# Fitting an antibody to a lasso peptide biosynthesis B2 protein

A phenylalanine sits on a loop at this site, beside strands bearing valines, a leucine and a histidine. The target is a lasso peptide biosynthesis B2 protein from Actinomycetes, possibly just one domain, and the binder is an antibody Fv. All structures and binding outcomes here are computational estimates, and none has been measured.

Target: MSEPQVMSVDHAAYSVRERVAARCVVRVARILAKRPPRQLRTVVAMLGRGARPATYDEVSRARSAVVNANWLCAGPKGCLPRSIATVLLCRLRGTVPTWCVGVRALPPFGAHAWVAAEGRDVDEPFPPGYHHILISVGPATKERTMP

Starting binder: VH: QVQLQQSDAELVKPGASVKISCKASGYTSNVMYVHWVKQKPEQGLEWIGYIADSLDEIKYNEKFKGKATLTADKSSSTAYMQLNSLTSEDSAVYFCKMGPAGYWGQGTTLTVSS VL: DIVMTQSQKFMSTSLGNRVSVTCKASQNVGAAVAWFQQKPGQSPKTLIYSASSRVSGVPDRFTGSGSGTDFTLTINNVQSEDLAEYFCQQYLRVPFTFGGGTKLEIK

Predicted complex (target, then binder):
């Protein structure tokens, strides 16, 4: 017996309010993504004040909502606004993930931005150590804490 | 294929400065990400620092702060390391490499002699 | 600073044998470890990154394993051209420290 493909499962998983919130944070994130890296690091650090560390599942759910809300965030060129929007959406829910920016450990280089929780990269296809992490902002931990 | 060509060997006097270049060919990325490494025969490999130009990130090993200055010119695909106030302890082979796990340059031998 | 320790400075083996070069980190570095080969008179060449990923063009007989603090480079079916010094390096936290090296001698 084959499982039927349910085309609207993701829509059923998100209320209208959640879908609207995700679209709003994506618009804000796209504006923020135009800022220099130092300013983004500071903004994300400020957003994390007063928030509890997000769990892996909380970050994964927020990230999925962001990707579902804007197809540009689903593509390879959308990693920066996707990561920022995920931080913003988590913050609206009272939590903060770890925000990361890095480059491949070897050429060809490209900058990549993502989120992590509980010491794990959330929904990224790359193995550990594939990127050298240049910026890490999030809840205090010895392995991925802010400098 | 990416290749890193470093500037020629240098023989300099104590107290001088030197600027070692590292030119990447076959490199098409919009990120210039270069590390520098010092090698002395009896002391192994020491990481000096990196420059990731497009991300405006430069990091130094604390041991080399004040000794080394890293710059890059993305238009020429060239990274530079300037070493200041040279002493005999700076005599070594210096390598550039593309990222922490990338290709290595051929090395530049620096000899500081009185 | 994270200290990378290669406890064996010298190793000697025969052609066709299997050897393992070990590297221990003083702190958890995840999988952010690379292995380099340096033949006499040459610049280093990257063999392994991400603890276990082989760089394109590196022979299959080189394998990397480990995560966290304990890492191993294994050379199967050792060849005469494998005469070299082997270094590990962590690239998780600045400064990106190297191991002291392991010189492989082929008899």
């Amino acid at each position: 017996m084959s499982e039927p493909q349910v085309m609207s499962v993701d829509h059923a998983a998100y209320s209208v309010r959640e879908r609207v919130a995700a679209r709003c944070v994506v618009r804000v994130a796209r504006i923020l993504a135009k800022r220099p890296p130092r300013q983004l690091r500071t903004v994300v650090a400020m957003l994390g004040r007063g928030a509890r560390p997000a769990t892996y599942d909380e970050v994964s759910r927020a990230r999925s909502a962001v990707v579902n809300a804007n197809w540009l965030c689903a593509g390879p060129k959308g990693c920066l606004p996707r990561s920022i929007a995920t931080v913003l959406l988590c913050r609206l829910r009272g939590t903060v993930p770890t925000w990361c920016v890095g480059v491949r450990a070897l050429p060809p280089f490209g900058a990549h931005a993502w989120v992590a929780a509980e010491g794990r990269d959330v929904d990224e296809p790359f193995p550990p150590g594939y990127h050298h992490i240049l910026i890490s902002v999030g809840p205090a931990t010895k392995e991925r804490t802010m400098p | 294929q990416v290749q890193l060509q470093q500037s020629d060997a240098e023989l300099v006097k104590p107290g001088a400065s030197v600027k070692i270049s590292c030119k990447a060919s076959g490199y098409t990325s919009n990120v210039m990400y270069v590390h520098w490494v010092k090698q002395k025969p009896e002391q192994g490999l020491e990481w000096i620092g990196y420059i990731a130009d497009s991300l405006d990130e430069i990091k130094y090993n604390e041991k080399f702060k004040g000794k080394a200055t890293l710059t890059a010119d993305k238009s020429s695909s060239t990274a530079y390391m300037q070493l200041n106030s040279l002493t005999s302890e700076d005599s070594a082979v210096y390598f550039c490499k593309m990222g922490p796990a990338g290709y290595w340059g051929q090395g530049t031998t620096l000899t500081v002699s009185s | 600073d994270i200290v990378m320790t290669q406890s064996q400075k010298f190793m000697s083996t025969s052609l066709g044998n299997r050897v393992s070069v070990t590297c221990k980190a003083s702190q958890n570095v995840g999988a952010a470890v690379a292995w380099f080969q340096q033949k006499p008179g040459q610049s280093p060449k990257t063999l392994i990154y991400s603890a276990s990923s082989r760089v394109s063009g590196v022979p299959d007989r080189f394998t990397g394993s480990g995560s966290g603090t304990d890492f191993t480079l294994t050379i199967n079916n050792v060849q005469s051209e494998d005469l070299a010094e082997y270094f590990c390096q962590q690239y998780l936290r600045v400064p990106f420290t190297f191991g002291g090296g392991t010189k492989l001698e082929i008899k």

H: and L: mark the binder's heavy and light chains, each numbered sequentially, and unprefixed residues belong to the target. Each variant is made from the incumbent, the best design so far, and compared with it.

## 1. What does H:Y27L + H:Y33M do?

Predicted affinity decreases sharply, and the starting design stays. In CDR-H1, H:Y27 only grazes F109, while H:Y33 lies against V103, F109, H132 and L134 and hydrogen-bonds to H132. Both rings become aliphatic chains without a hydroxyl, but the variant has no reliable pose to show which loss matters.

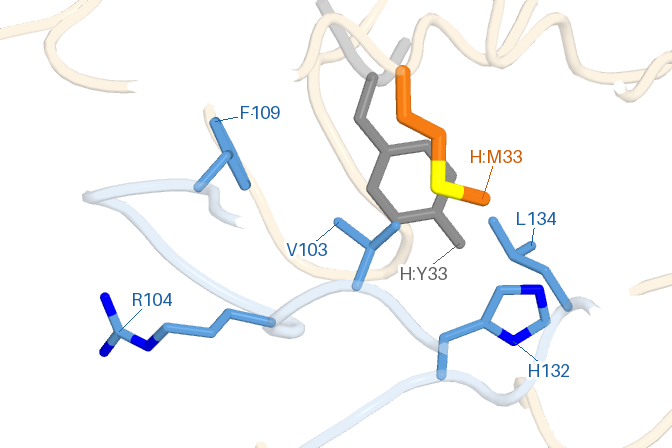
H:Y33M beside V103, F109, H132 and L134, with the old side chain gray, the new one orange and target residues blue. Each close-up shows one of several predicted models, with close polar atoms joined by dashes; the text follows the consensus of the predictions, so the two can differ.

## 2. How does H:N30D + H:G102R + L:Y91I fare?

This variant is less likely to bind, by the model, and is dropped. H:N30 has no lasting contact, and H:G102 brushes A105, L106 and P107. L:Y91, in CDR-L3, touches A105 and G129 and hydrogen-bonds to the G129 backbone, which an isoleucine side chain cannot do. Arginine might also crowd the loop, though the new placement is too uncertain to tell.

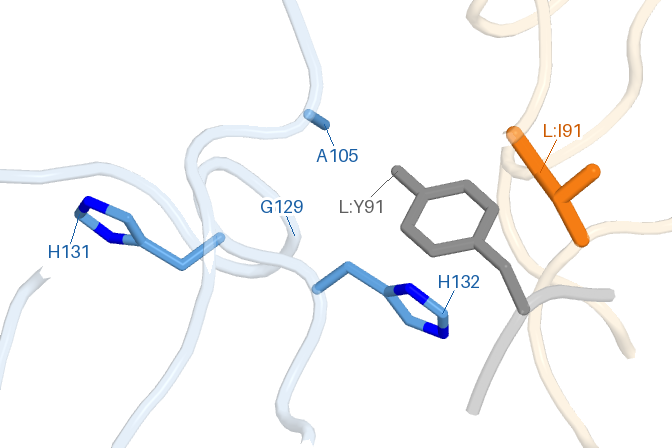
L:Y91I near A105, G129, H131 and H132.

## 3. What follows from H:D56G?

Predicted affinity is essentially unchanged, so the incumbent remains. Aspartate and glycine alike only skim R38 from CDR-H2, suggesting that the negative charge contributes little here.

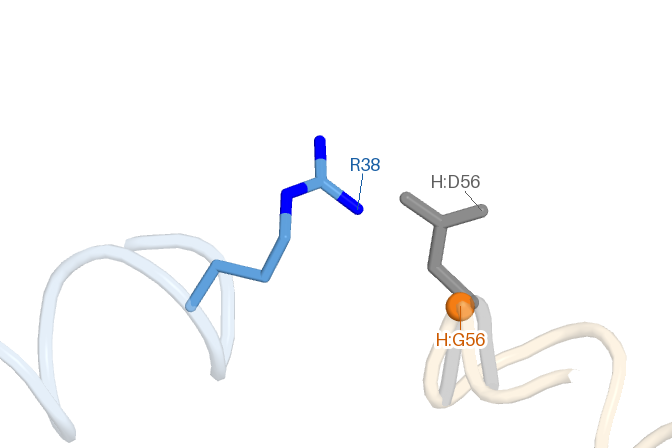
H:D56G next to R38.

## 4. What is the effect of H:L55F + L:A32S?

The pair is predicted to stabilize the complex and becomes the incumbent. In CDR-H2, leucine reaches only L134, whereas phenylalanine spreads across P37, V101, V103, A111 and L134. H:A52 now meets L134 too. L:S32 grazes G129 just as alanine does. Fuller coverage of a hydrophobic patch is the likelier explanation, although neither change is tested alone.

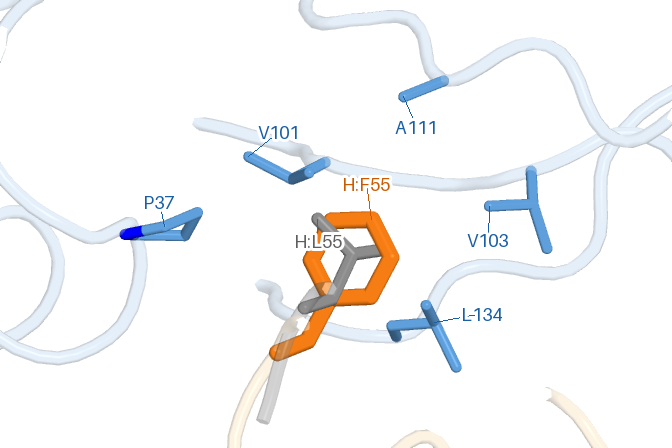
H:L55F among P37, V101, V103, A111 and L134.

## 5. Where does H:Y33N + H:Y50V + L:A31R lead?

Binding becomes far less likely, by the model, and the incumbent holds. Both tyrosines rest on H132 and L134, and L:A31 rests on P128. Shrinking both rings may uncover the strands, while arginine adds bulk and charge beside a proline. No dependable pose emerges to separate these possibilities.

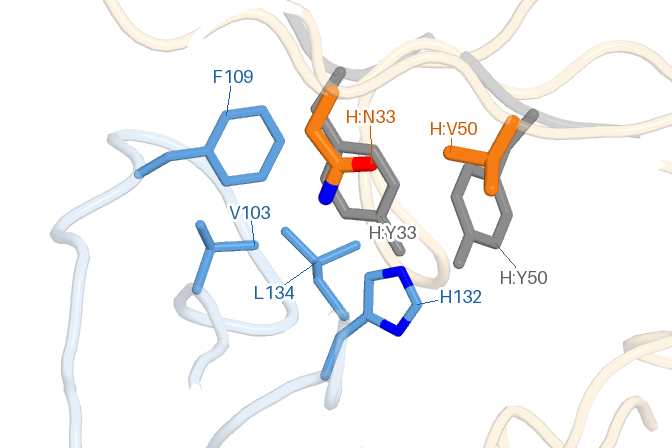
H:Y33N + H:Y50V with V103, F109, H132 and L134.

## 6. What comes of H:D56F + L:Y49F?

Predicted affinity holds about level, and neither change is kept. H:F56 retains the backbone hydrogen bond to R38, which needs no particular side chain, but stops packing against it. In the framework, L:F49 keeps L106 and adds Y130. Elsewhere H:Y33 loses L134 and H:E57 loses I135, so gains and losses may cancel.

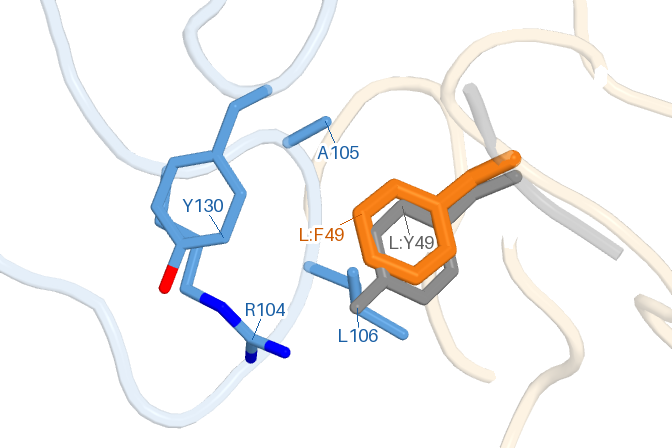
L:Y49F near R104, A105, L106 and Y130.

## 7. What happens with L:S50D + L:Y91L + L:L92F?

These changes are predicted to destabilize the complex severely and are discarded. L:S50 and L:Y91 hydrogen-bond to the backbone at P128 and G129 respectively, while L:L92 hardly reaches R144. Aspartate is poorly suited to facing backbone carbonyls, and leucine lacks tyrosine's hydroxyl. Losing hold of this loop is plausible, but the variant cannot be placed with confidence.

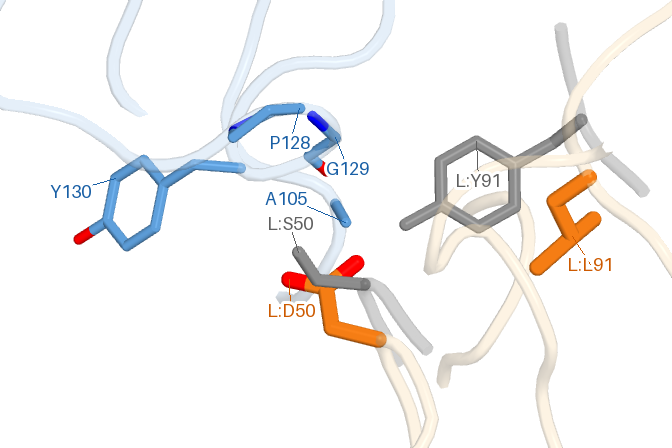
L:S50D + L:Y91L beside A105, P128, G129 and Y130.

## 8. What does H:V31Y + H:Y103F + L:G30F bring?

The model finds binding about as likely as before, and the incumbent stays. H:Y31 keeps valine's contact with F109 and adds A111. H:F103 sits on P107 as tyrosine does, suggesting the hydroxyl is dispensable. L:F30 reaches E143 and R144, where glycine has no steady partner. The extra contacts bring no evident benefit.

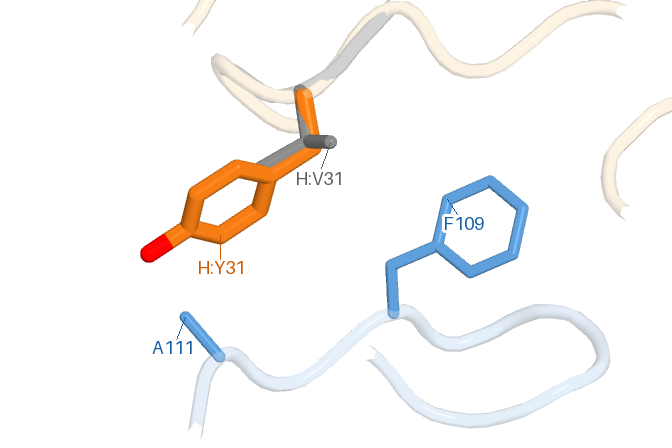
H:V31Y with F109 and A111.

## 9. How does H:Y27H + H:F55N + L:L92S compare?

A large decrease in predicted affinity leaves the incumbent in place. There, H:Y27 leans on F109, H:F55 covers the hydrophobic patch and L:L92 just brushes R144. Small, polar asparagine seems a poor match for that patch, but with three changes and no trustworthy pose, the cause remains open.

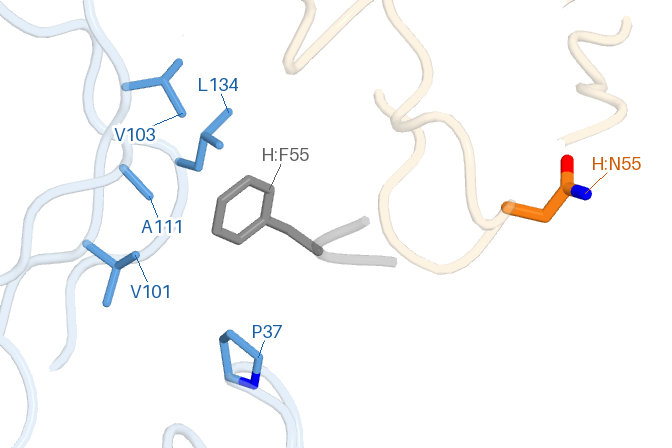
H:F55N, laid onto the earlier design's pose, with P37, V101, V103, A111 and L134.

## 10. What results from H:Y33T + H:P100G?

The complex is predicted to be strongly destabilized, so both changes are set aside. Threonine replaces the ring over V103, F109, H132 and L134 with a short, partly polar branch. Glycine removes the proline touching A105 and H132 and may loosen CDR-H3. The modelled pose is too uncertain to blame either.

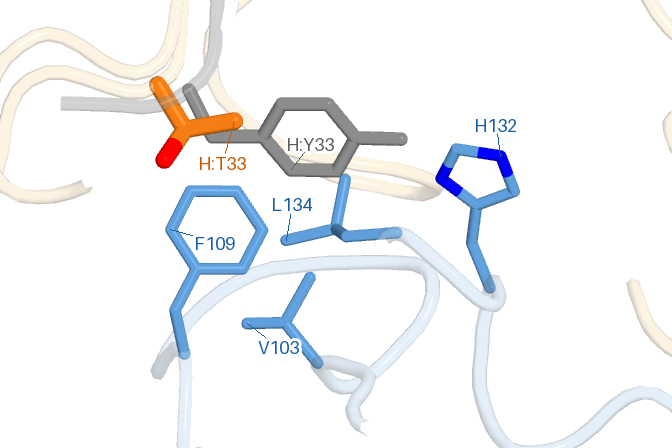
H:Y33T, laid onto the earlier design's pose, with V103, F109, H132 and L134.

## 11. What about H:Y33V?

Predicted affinity increases greatly, making this the incumbent. Valine keeps V103 and F109 but gives up L134 and H132, including the hydrogen bond. H:H35 now meets H132, and L:Y49 hydrogen-bonds to R104. A compact, nonpolar branch may let the surfaces settle together better. Methionine is longer, and asparagine and threonine are more polar, but each came with other changes that could explain its result.

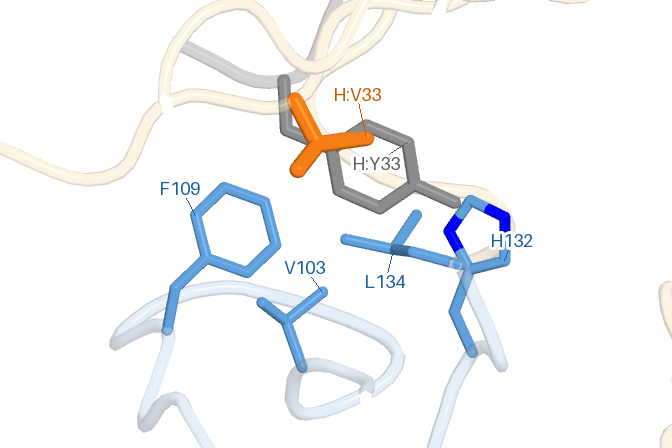
H:Y33V against V103, F109, H132 and L134.

## 12. How does H:S29A + H:P100L turn out?

The model rates this variant much less likely to bind, and it is dropped. H:A29 loses serine's faint touch on F109. H:L100 keeps H132 and forms a backbone hydrogen bond with A105, but no longer packs against it. Although H:A101 gains L106, H:F55 loses A111, L:Y49 loses its R104 bond and L:V55 leaves L106. Such scattered losses suggest that proline helps position the interface.

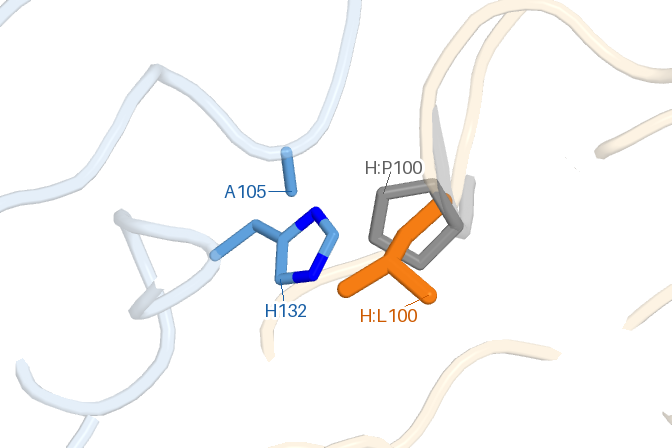
H:P100L near A105 and H132.

## 13. What is the result of H:E57V + L:G30R + L:A31G?

Predicted affinity increases, and all three changes carry forward. H:V57 gives up glutamate's salt bridge with R41 but stays on I135, while H:D56 gains a backbone hydrogen bond to R41. In CDR-L1, glycine at L:30 has no stable contact, whereas arginine forms a salt bridge with D121, hydrogen-bonds to the G119 backbone and touches M146. L:G31 trades alanine's packing on P128 for a light brush with P128 and G129. The arginine is a plausible contributor, though its effect is not isolated.

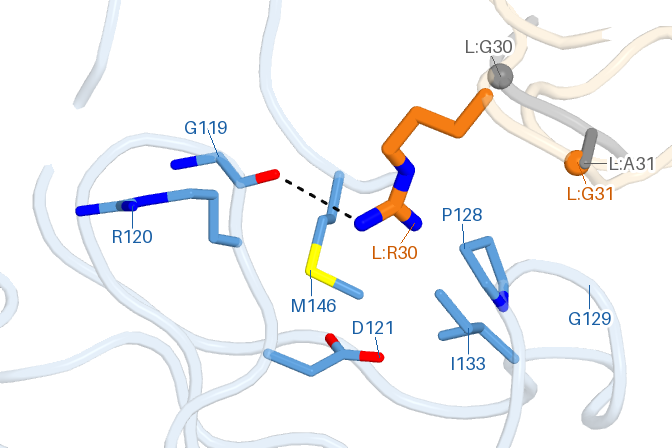
L:G30R + L:A31G near G119, D121, P128, G129 and M146.

## 14. What does H:V57G + H:P100Q + H:Y103I yield?

Predicted affinity decreases steeply, and the incumbent stands. H:G57 lets go of I135, and H:I103 lets go of P107. H:Q100 preserves proline's contacts and adds a backbone hydrogen bond with A105. New contacts with P37, P128 and T145 appear elsewhere, but H:D56 loses its R41 bond, L:S50 its Y130 bond and L:Y91 its packing on A105. Lost nonpolar packing and a looser CDR-H3 could both contribute.

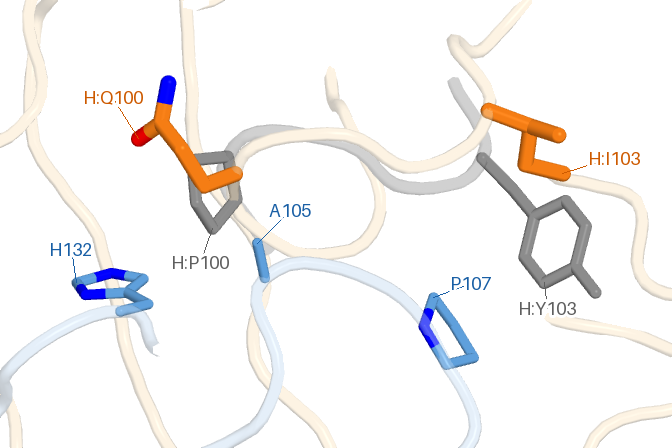
H:P100Q + H:Y103I with A105, P107 and H132.

## 15. How does H:Y27H + H:A52W + L:S32T perform?

The trio is predicted to destabilize the complex greatly and is not kept. H:H27 still touches F109, and L:T32 sits closer against G129 than serine does. H:W52 extends alanine's L134 contact to V101 and I135, but H:F55 gains P37 while losing V101, V103 and L134. Tryptophan appears to crowd its neighbor off the patch.

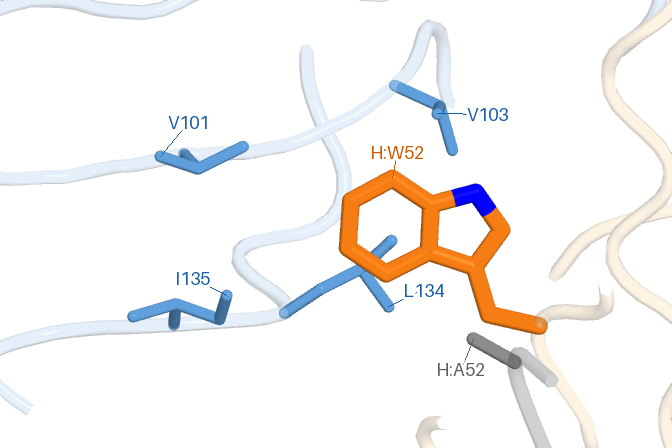
H:A52W among V101, V103, L134 and I135.

## What the target asks of a binder

Variant 13 is the best overall, with a confidently modelled interface and far higher predicted affinity than the start. It carries H:Y33V + H:L55F + H:E57V + L:G30R + L:A31G + L:A32S.

Final binder: VH: QVQLQQSDAELVKPGASVKISCKASGYTSNVMVVHWVKQKPEQGLEWIGYIADSFDVIKYNEKFKGKATLTADKSSSTAYMQLNSLTSEDSAVYFCKMGPAGYWGQGTTLTVSS VL: DIVMTQSQKFMSTSLGNRVSVTCKASQNVRGSVAWFQQKPGQSPKTLIYSASSRVSGVPDRFTGSGSGTDFTLTINNVQSEDLAEYFCQQYLRVPFTFGGGTKLEIK

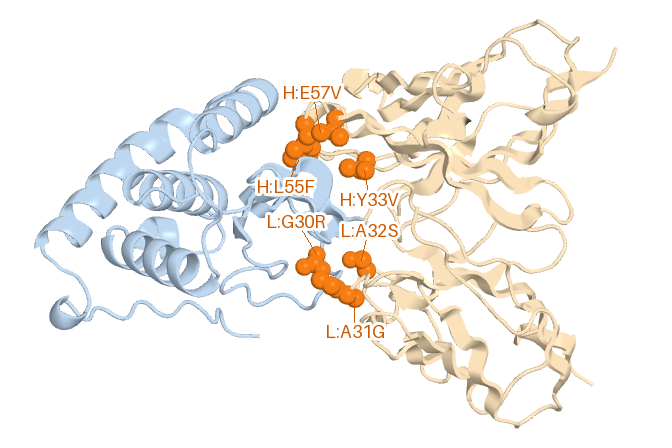
The final complex, with the target pale blue, the binder pale orange and side chains that differ from the start as orange spheres.

The predictions favor nonpolar coverage of the strands: phenylalanine at H:55 over V101, V103 and L134, with a small neighbor at H:52 and valine at H:57 on I135. Beside F109 they favor compact valine at H:33, the only gain traced to a single change. H132 is then met by H:H35, H:Y50, H:P100 and L:F96, while an aromatic ring at H:103 covers P107.

Around this core, the model favors hydrogen-bond donors at L:50 and L:91 for the backbone from P128 to Y130, and arginine at L:30 facing D121. H:56 tolerates very different side chains.

The predictions argue against bulk at H:52, a small polar residue at H:55, and replacing H:Y27, H:P100 or L:Y91, although each warning rests on combined changes. Added contacts are no sure gain, especially when they displace a well-seated neighbor.